User: The target is an ArsR/SmtB family transcription factor from Gammaproteobacteria.

Target sequence: MSLPTSESLCSPQLFFKALAEPTRLKIILLLFKKTELCVCDFTQVFAMEQPRISRYLAELKGFDLIVGERRGKWVYYRLNINAGDWRYDVIQTTLAQQADFIKTELATLLSADNCC

Starting minibinder: GNEEEEEKEREISVLMSVLIAAAKTFMRLAEKAGEDDEEAMKELLEIIEDYLESIIEIMEEEQ

Modelled complex:
Amino acid sequence: MSLPTSESLCSPQLFFKALAEPTRLKIILLLFKKTELCVCDFTQVFAMEQPRISRYLAELKGFDLIVGERRGKWVYYRLNINAGDWRYDVIQTTLAQQADFIKTELATLLSADNCC
Amino acid sequence: GNEEEEEKEREISVLMSVLIAAAKTFMRLAEKAGEDDEEAMKELLEIIEDYLESIIEIMEEEQ
Repeated sequence: MSLPTSESLCSPQLFFKALAEPTRLKIILLLFKKTELCVCDFTQVFAMEQPRISRYLAELKGFDLIVGERRGKWVYYRLNINAGDWRYDVIQTTLAQQADFIKTELATLLSADNCC
Repeated sequence: GNEEEEEKEREISVLMSVLIAAAKTFMRLAEKAGEDDEEAMKELLEIIEDYLESIIEIMEEEQ
């Protein structure tokens, strides 16, 4: 059996390689929970400069795990993984086991002024 | 300091949870497909090995 593929075309090996870095994993989990976020949301929650955040987002785009959509001045990102895909199930199960991993970031998003 | 070690521990813990999530997901897929598939098992083992190597690199922090 070959492992199933999604419409994102990210291979199983690349998917797990992408998740094997904590910042990339946290971005994926945040997008799973919040559906879409813009780059300034990420700079607020990670306390990182925008070029550094943009590098992580570019890596995830290179893995085909996220897509960006320009809406006016801002780019909004979302997961490129549909419900029903096994990759979605892996992310969902991981978050269910480790909700505290993004607890602080979620609190910041709820309390912060909308920067987008 | 102690805060850096705690954050590293949380990072390792969530990375290990990805492996647990993968195992659960693949067991469900194999059960649903009814597959008796040595090739799928080999692919899974290669993925696990590569993933664990990445975790080991994180555990070997910079000095």

Advisor: Every structure and every effect on binding here is computed rather than measured, resting on how a structure prediction rates the interface.

User: True or false: with the replacement D37P, the binder no longer binds as well as the starting design.

Advisor: False; it is predicted to bind far better. Binder Asp37, in helix 2, rests against target Met1 and hydrogen-bonds to its backbone, whereas proline has no lasting target contact. The binder shifts, its Glu7 forming a salt bridge with target Lys26 and its Ala21 leaving target Val90, Thr93 and Thr94. Proline may act indirectly, by restricting the backbone. This design becomes the baseline.

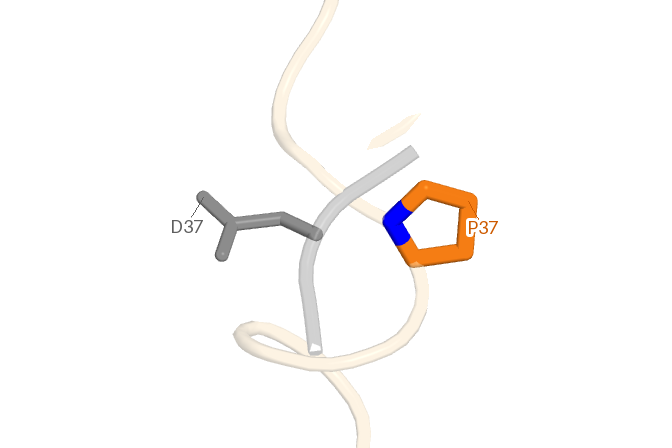
D37P, with the old binder laid onto the new pose, the old side chain gray and the new one orange; target residues, blue in close-ups, are too distant to appear. These views use one predicted model apiece and draw its polar contacts as dashes; the text counts only contacts that most of the models share.

User: Is binding worse or better with I20A?

Advisor: Far worse, by prediction, so Ile20 stays. Neither side chain at this helix 1 position steadily touches the target. Binder Leu29 loses target Pro12, but the contacts do not explain so large a drop.

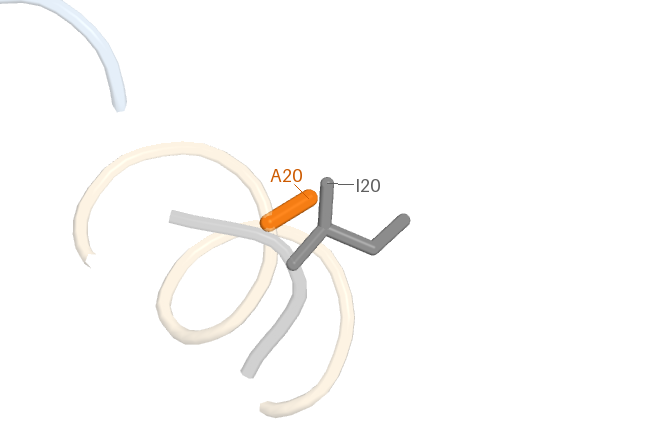
I20A, with no target residue near enough to draw.

User: What verdict would you give Y51S?

Advisor: Unfavourable; predicted binding falls sharply. Binder Tyr51, in helix 2, lies against target Phe16 and Ala20 and hydrogen-bonds to the Phe16 backbone. Serine bonds to the backbones of target Phe16 and Lys17, but the packing disappears and the binder moves. Hydrogen bonds apparently cannot substitute for the ring's broad surface.

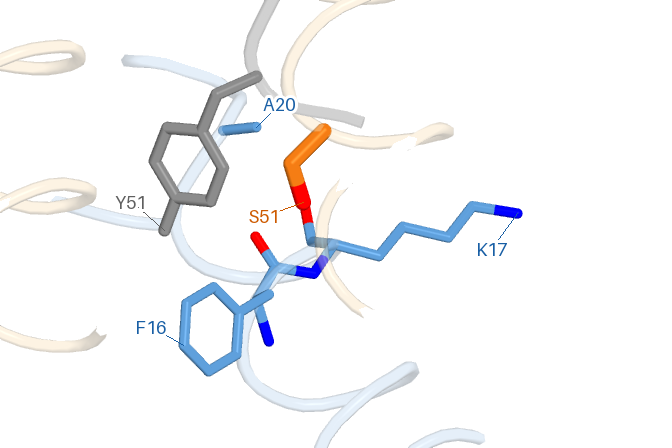
Y51S beside target Phe16, Lys17 and Ala20, with the old binder laid onto the new pose.

User: Is F26L a neutral change as far as binding goes?

Advisor: No, it is predicted to be detrimental. Binder Phe26, in helix 1, meets target Pro12, Gln13 and Phe16. In a shifted pose, leucine keeps Pro12 but trades the others for target Pro4 and Trp86. Aromatic packing with Phe16 may be what it lacks.

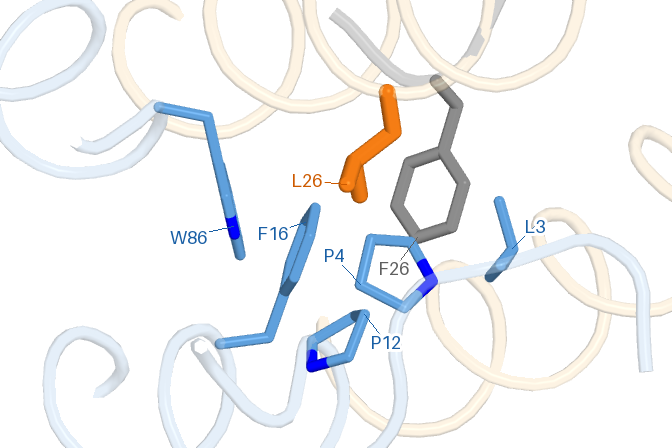
F26L among target Leu3, Pro4, Pro12, Phe16 and Trp86, with the old binder overlaid.

User: What is a trial combining E7W, L29Q and I47T likely to do to binding?

Advisor: Likely diminish it, the predictions say. In binder helix 1, Trp7 gives up the salt bridge to target Lys26 and finds no steady partner, while Gln29 keeps target Trp86 but loses Pro12. In helix 2, Thr47 keeps target Phe16 and exchanges Gln13 for Pro12. The pose also changes. Polar side chains may suit this greasy patch poorly, but no replacement can be blamed alone, and none is kept.

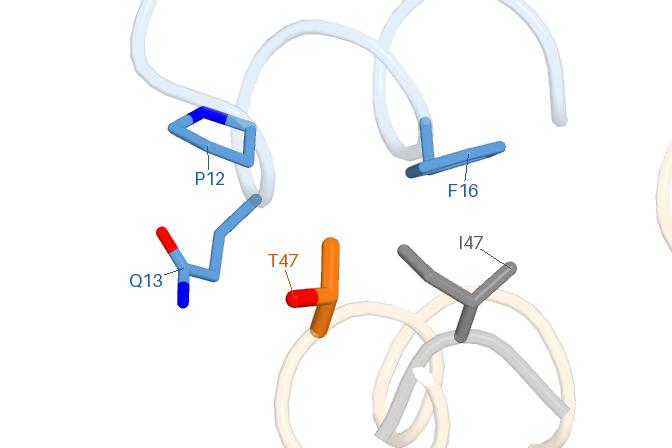
I47T near target Pro12, Gln13 and Phe16, with the old binder overlaid.

User: Sort L29F into one of three bins: stronger binder, weaker binder, or no change.

Advisor: Stronger binder, as modelled. Binder Leu29 touches target Pro12 and Trp86; phenylalanine touches target Leu3 and Trp86. Its larger, flat surface plausibly fits better beside the tryptophan. L29F joins D37P in the baseline.

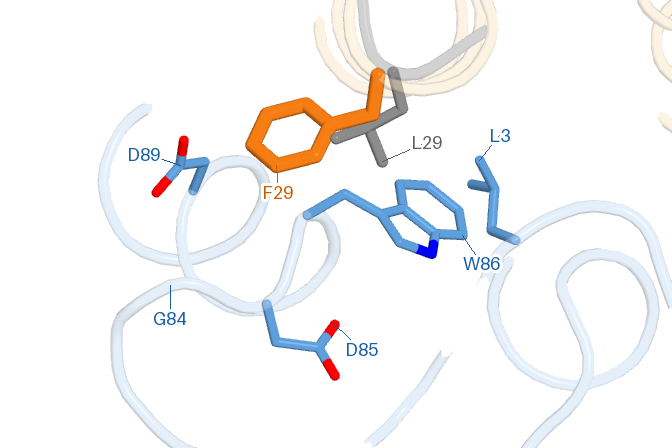
L29F near target Leu3, Trp86 and Asp89, with the old binder overlaid.

User: True or false: with L15N, D50H and Y51L, the binder no longer binds as well as the baseline.

Advisor: True, it is predicted to bind far less well. In the baseline, binder Leu15 in helix 1 covers target Ala20 and Pro22, binder Asp50 grazes target Gln13, and binder Tyr51 covers target Phe16, Leu19 and Ala20. The variant cannot be placed reliably, so its contacts are unknown. Lost hydrophobic packing is a reasonable guess, though the replacements cannot be separated.

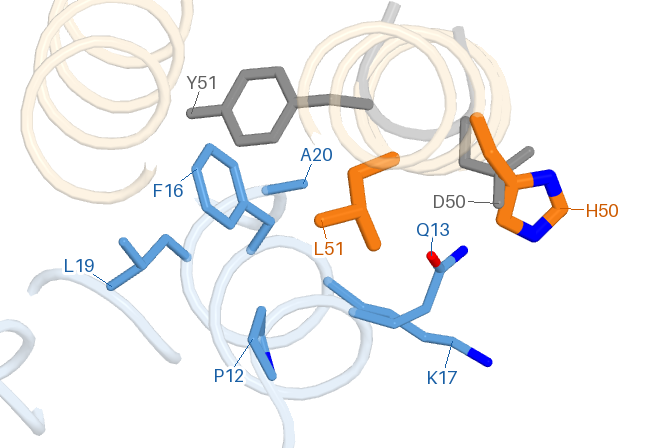
Y51L and D50H laid onto the earlier pose, near target Gln13, Phe16, Leu19 and Ala20.

User: Is binding worse or better with V14A?

Advisor: Much worse, in the prediction. Binder Val14, in helix 1, sits against target Gln98 and Phe101. Alanine reaches both too, but probably fills the space less snugly than branched valine.

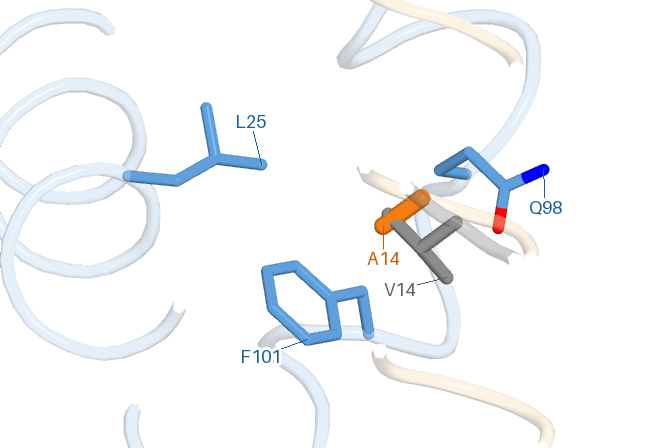
V14A with target Leu25, Gln98 and Phe101.

User: What verdict would you give S17K?

Advisor: Unfavourable; computed binding goes down. Binder Ser17, a turn further along helix 1, hydrogen-bonds to target Gln98, which lysine only brushes. Binder Val18 also loses target Thr94. A long, charged side chain may fit poorly here.

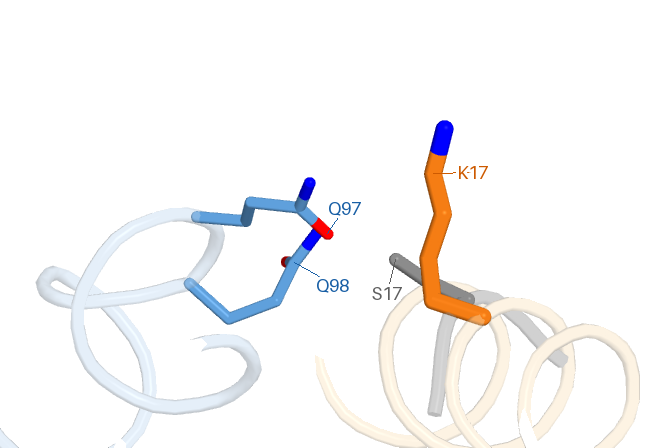
S17K with target Gln97 and Gln98.

User: Is A23P a neutral change?

Advisor: No, it is predicted to be highly detrimental. Binder Ala23 only skims target Phe16, and proline makes no stable contact. The likelier cause is distortion of helix 1, since proline lacks the backbone hydrogen that helical hydrogen bonding needs.

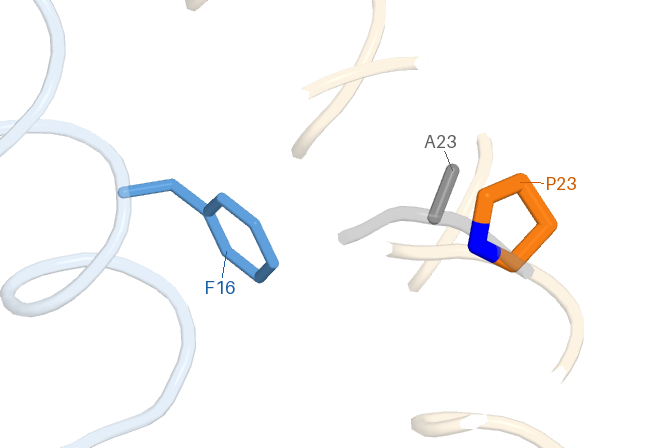
A23P with target Phe16.

User: What's E35D likely to do to binding?

Advisor: Likely nothing; predicted binding is about the same. Neither acid in this binder loop holds a target contact, so shortening the side chain seems to matter little. The baseline is unchanged.

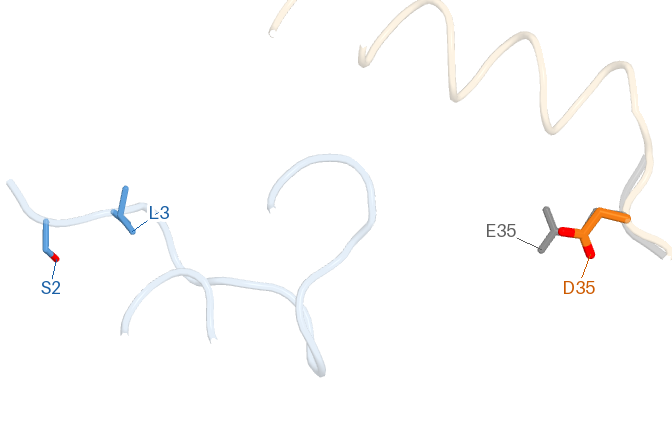
E35D with target Ser2 and Leu3.

User: Which bin does A22R belong in: stronger binder, weaker binder, or no change?

Advisor: A far weaker binder, by prediction. Binder Ala22, in helix 1, nestles against target Phe16 and Val90. With arginine, no dependable arrangement of the complex emerges. This hydrophobic spot probably cannot accommodate its bulk and charge.

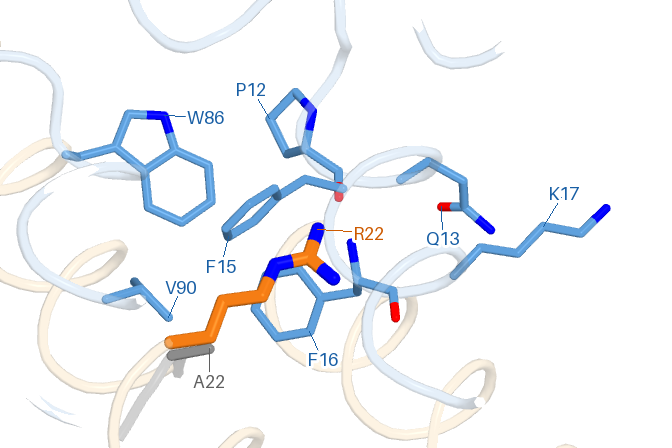
A22R laid onto the earlier pose, amid target residues including Phe16, Trp86 and Val90.

User: True or false: with E35K, Y51L and I58F, the binder falls short of the baseline.

Advisor: True, its expected binding is much weaker. Binder Lys35, like the glutamate, has no steady partner, and Phe58 in helix 2 meets target Pro22 as isoleucine does. Binder Leu51 keeps target Phe16 and gains Lys17, but loses Leu19 and Ala20. Every trial so far that removes Tyr51 fares badly, which points to the tyrosine, although this one does not isolate it.

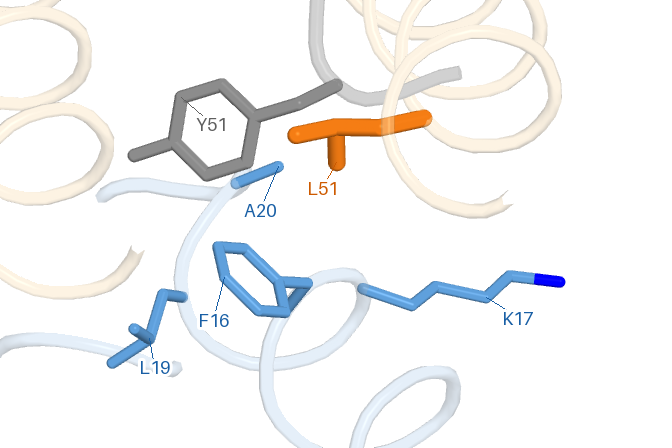
Y51L with target Phe16, Lys17, Leu19 and Ala20.

User: Is binding worse or better with A21L, E35R and E43Q?

Advisor: Better, as predicted. Binder Ala21, in helix 1, hardly reaches target Thr93 and Gln97, whereas leucine settles against Val90, Thr93 and Thr94. In helix 2, binder Glu43 grazes target Pro12, while glutamine packs against and hydrogen-bonds to target Gln13. Binder position 35 still has no steady contact. Elsewhere, binder Glu11 gains a salt bridge to target Lys26, and binder Ser17 loses its bond to target Gln98. Fuller packing and the new polar contacts may both help, but the credit cannot be divided. All three replacements enter the baseline.

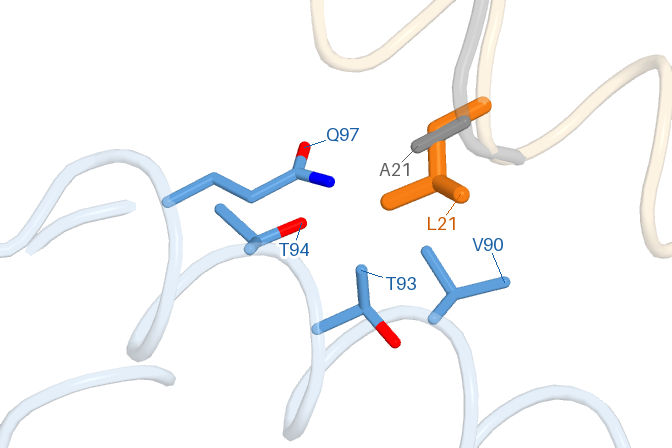
A21L with target Val90, Thr93, Thr94 and Gln97.

User: What verdict would you give S17T, T25V and K42R together?

Advisor: Unfavourable; modelled binding declines. Binder Thr17 restores the hydrogen bond to target Gln98 and touches Gln97. At binder position 25 in helix 1, valine keeps target Trp86 but swaps Val90 for Phe16. Binder position 42 has no lasting contact either way. The binder shifts, and its Glu11 and Leu15 lose target Lys26 and Pro22 respectively. Those losses may outweigh the gains, though which replacement causes them is unclear.

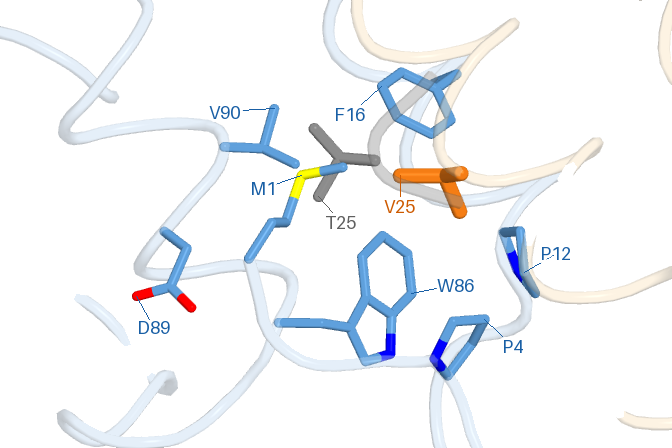
T25V among target residues including Phe16, Trp86 and Val90.

User: Is S13A neutral as far as binding goes?

Advisor: No, it is computed to be detrimental. Binder Ser13, in helix 1, has no persistent target contact, and alanine just brushes target Gln98, so local contacts explain little. The pose moves, again parting binder Glu11 from target Lys26, and binder Leu15 from target Glu21 and Pro22.

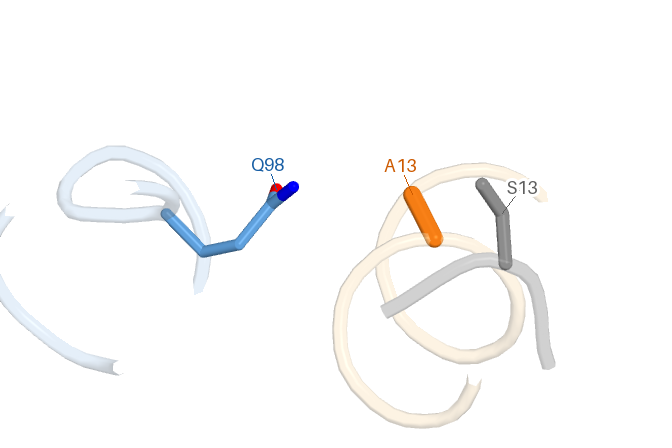
S13A with target Gln98.

User: Which design is best overall?

Advisor: The one carrying A21L, L29F, E35R, D37P and E43Q. It is predicted to bind far better than the start, with a confidently modelled interface.

Final sequence: GNEEEEEKEREISVLMSVLILAAKTFMRFAEKAGRDPEEAMKQLLEIIEDYLESIIEIMEEEQ

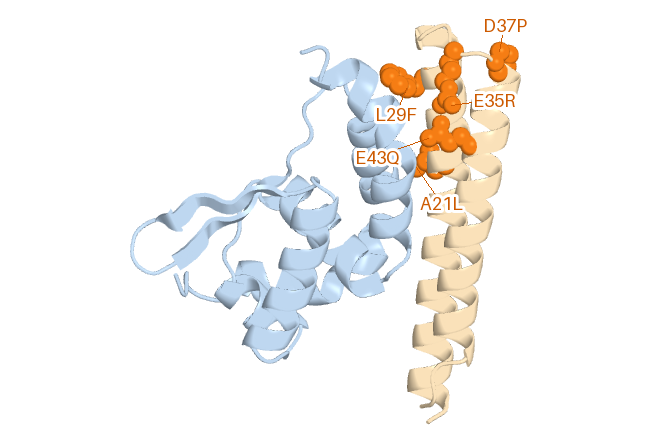
The whole final complex, with the target pale blue, the binder pale orange and side chains that differ from the start as orange spheres.

User: What does this target want from a binder?

Advisor: The predictions favor a largely hydrophobic face spanning two helices. Aromatic side chains suit binder positions 26, 29 and 51: Phe26 and Tyr51 against target Phe16, and Phe29 against target Trp86, with binder Ile47 also meeting Phe16. Aliphatic residues extend the face, with binder Val14 on target Gln98 and Phe101, binder Leu15 on target Pro22 and Leu25, and binder Val18 and Leu21 around target Thr94. Small alanine suits binder position 22. Polar links join binder Glu11 to target Lys26 and binder Gln43 to target Gln13, though neither is tested alone.

The predictions also favor the binder's Pro37, Ile20 and Ser13, despite their lack of steady target contacts. They argue against shrinking binder Val14, Phe26 or Tyr51, placing long, positively charged side chains at 17 or 22, and putting proline within helix 1 at 23.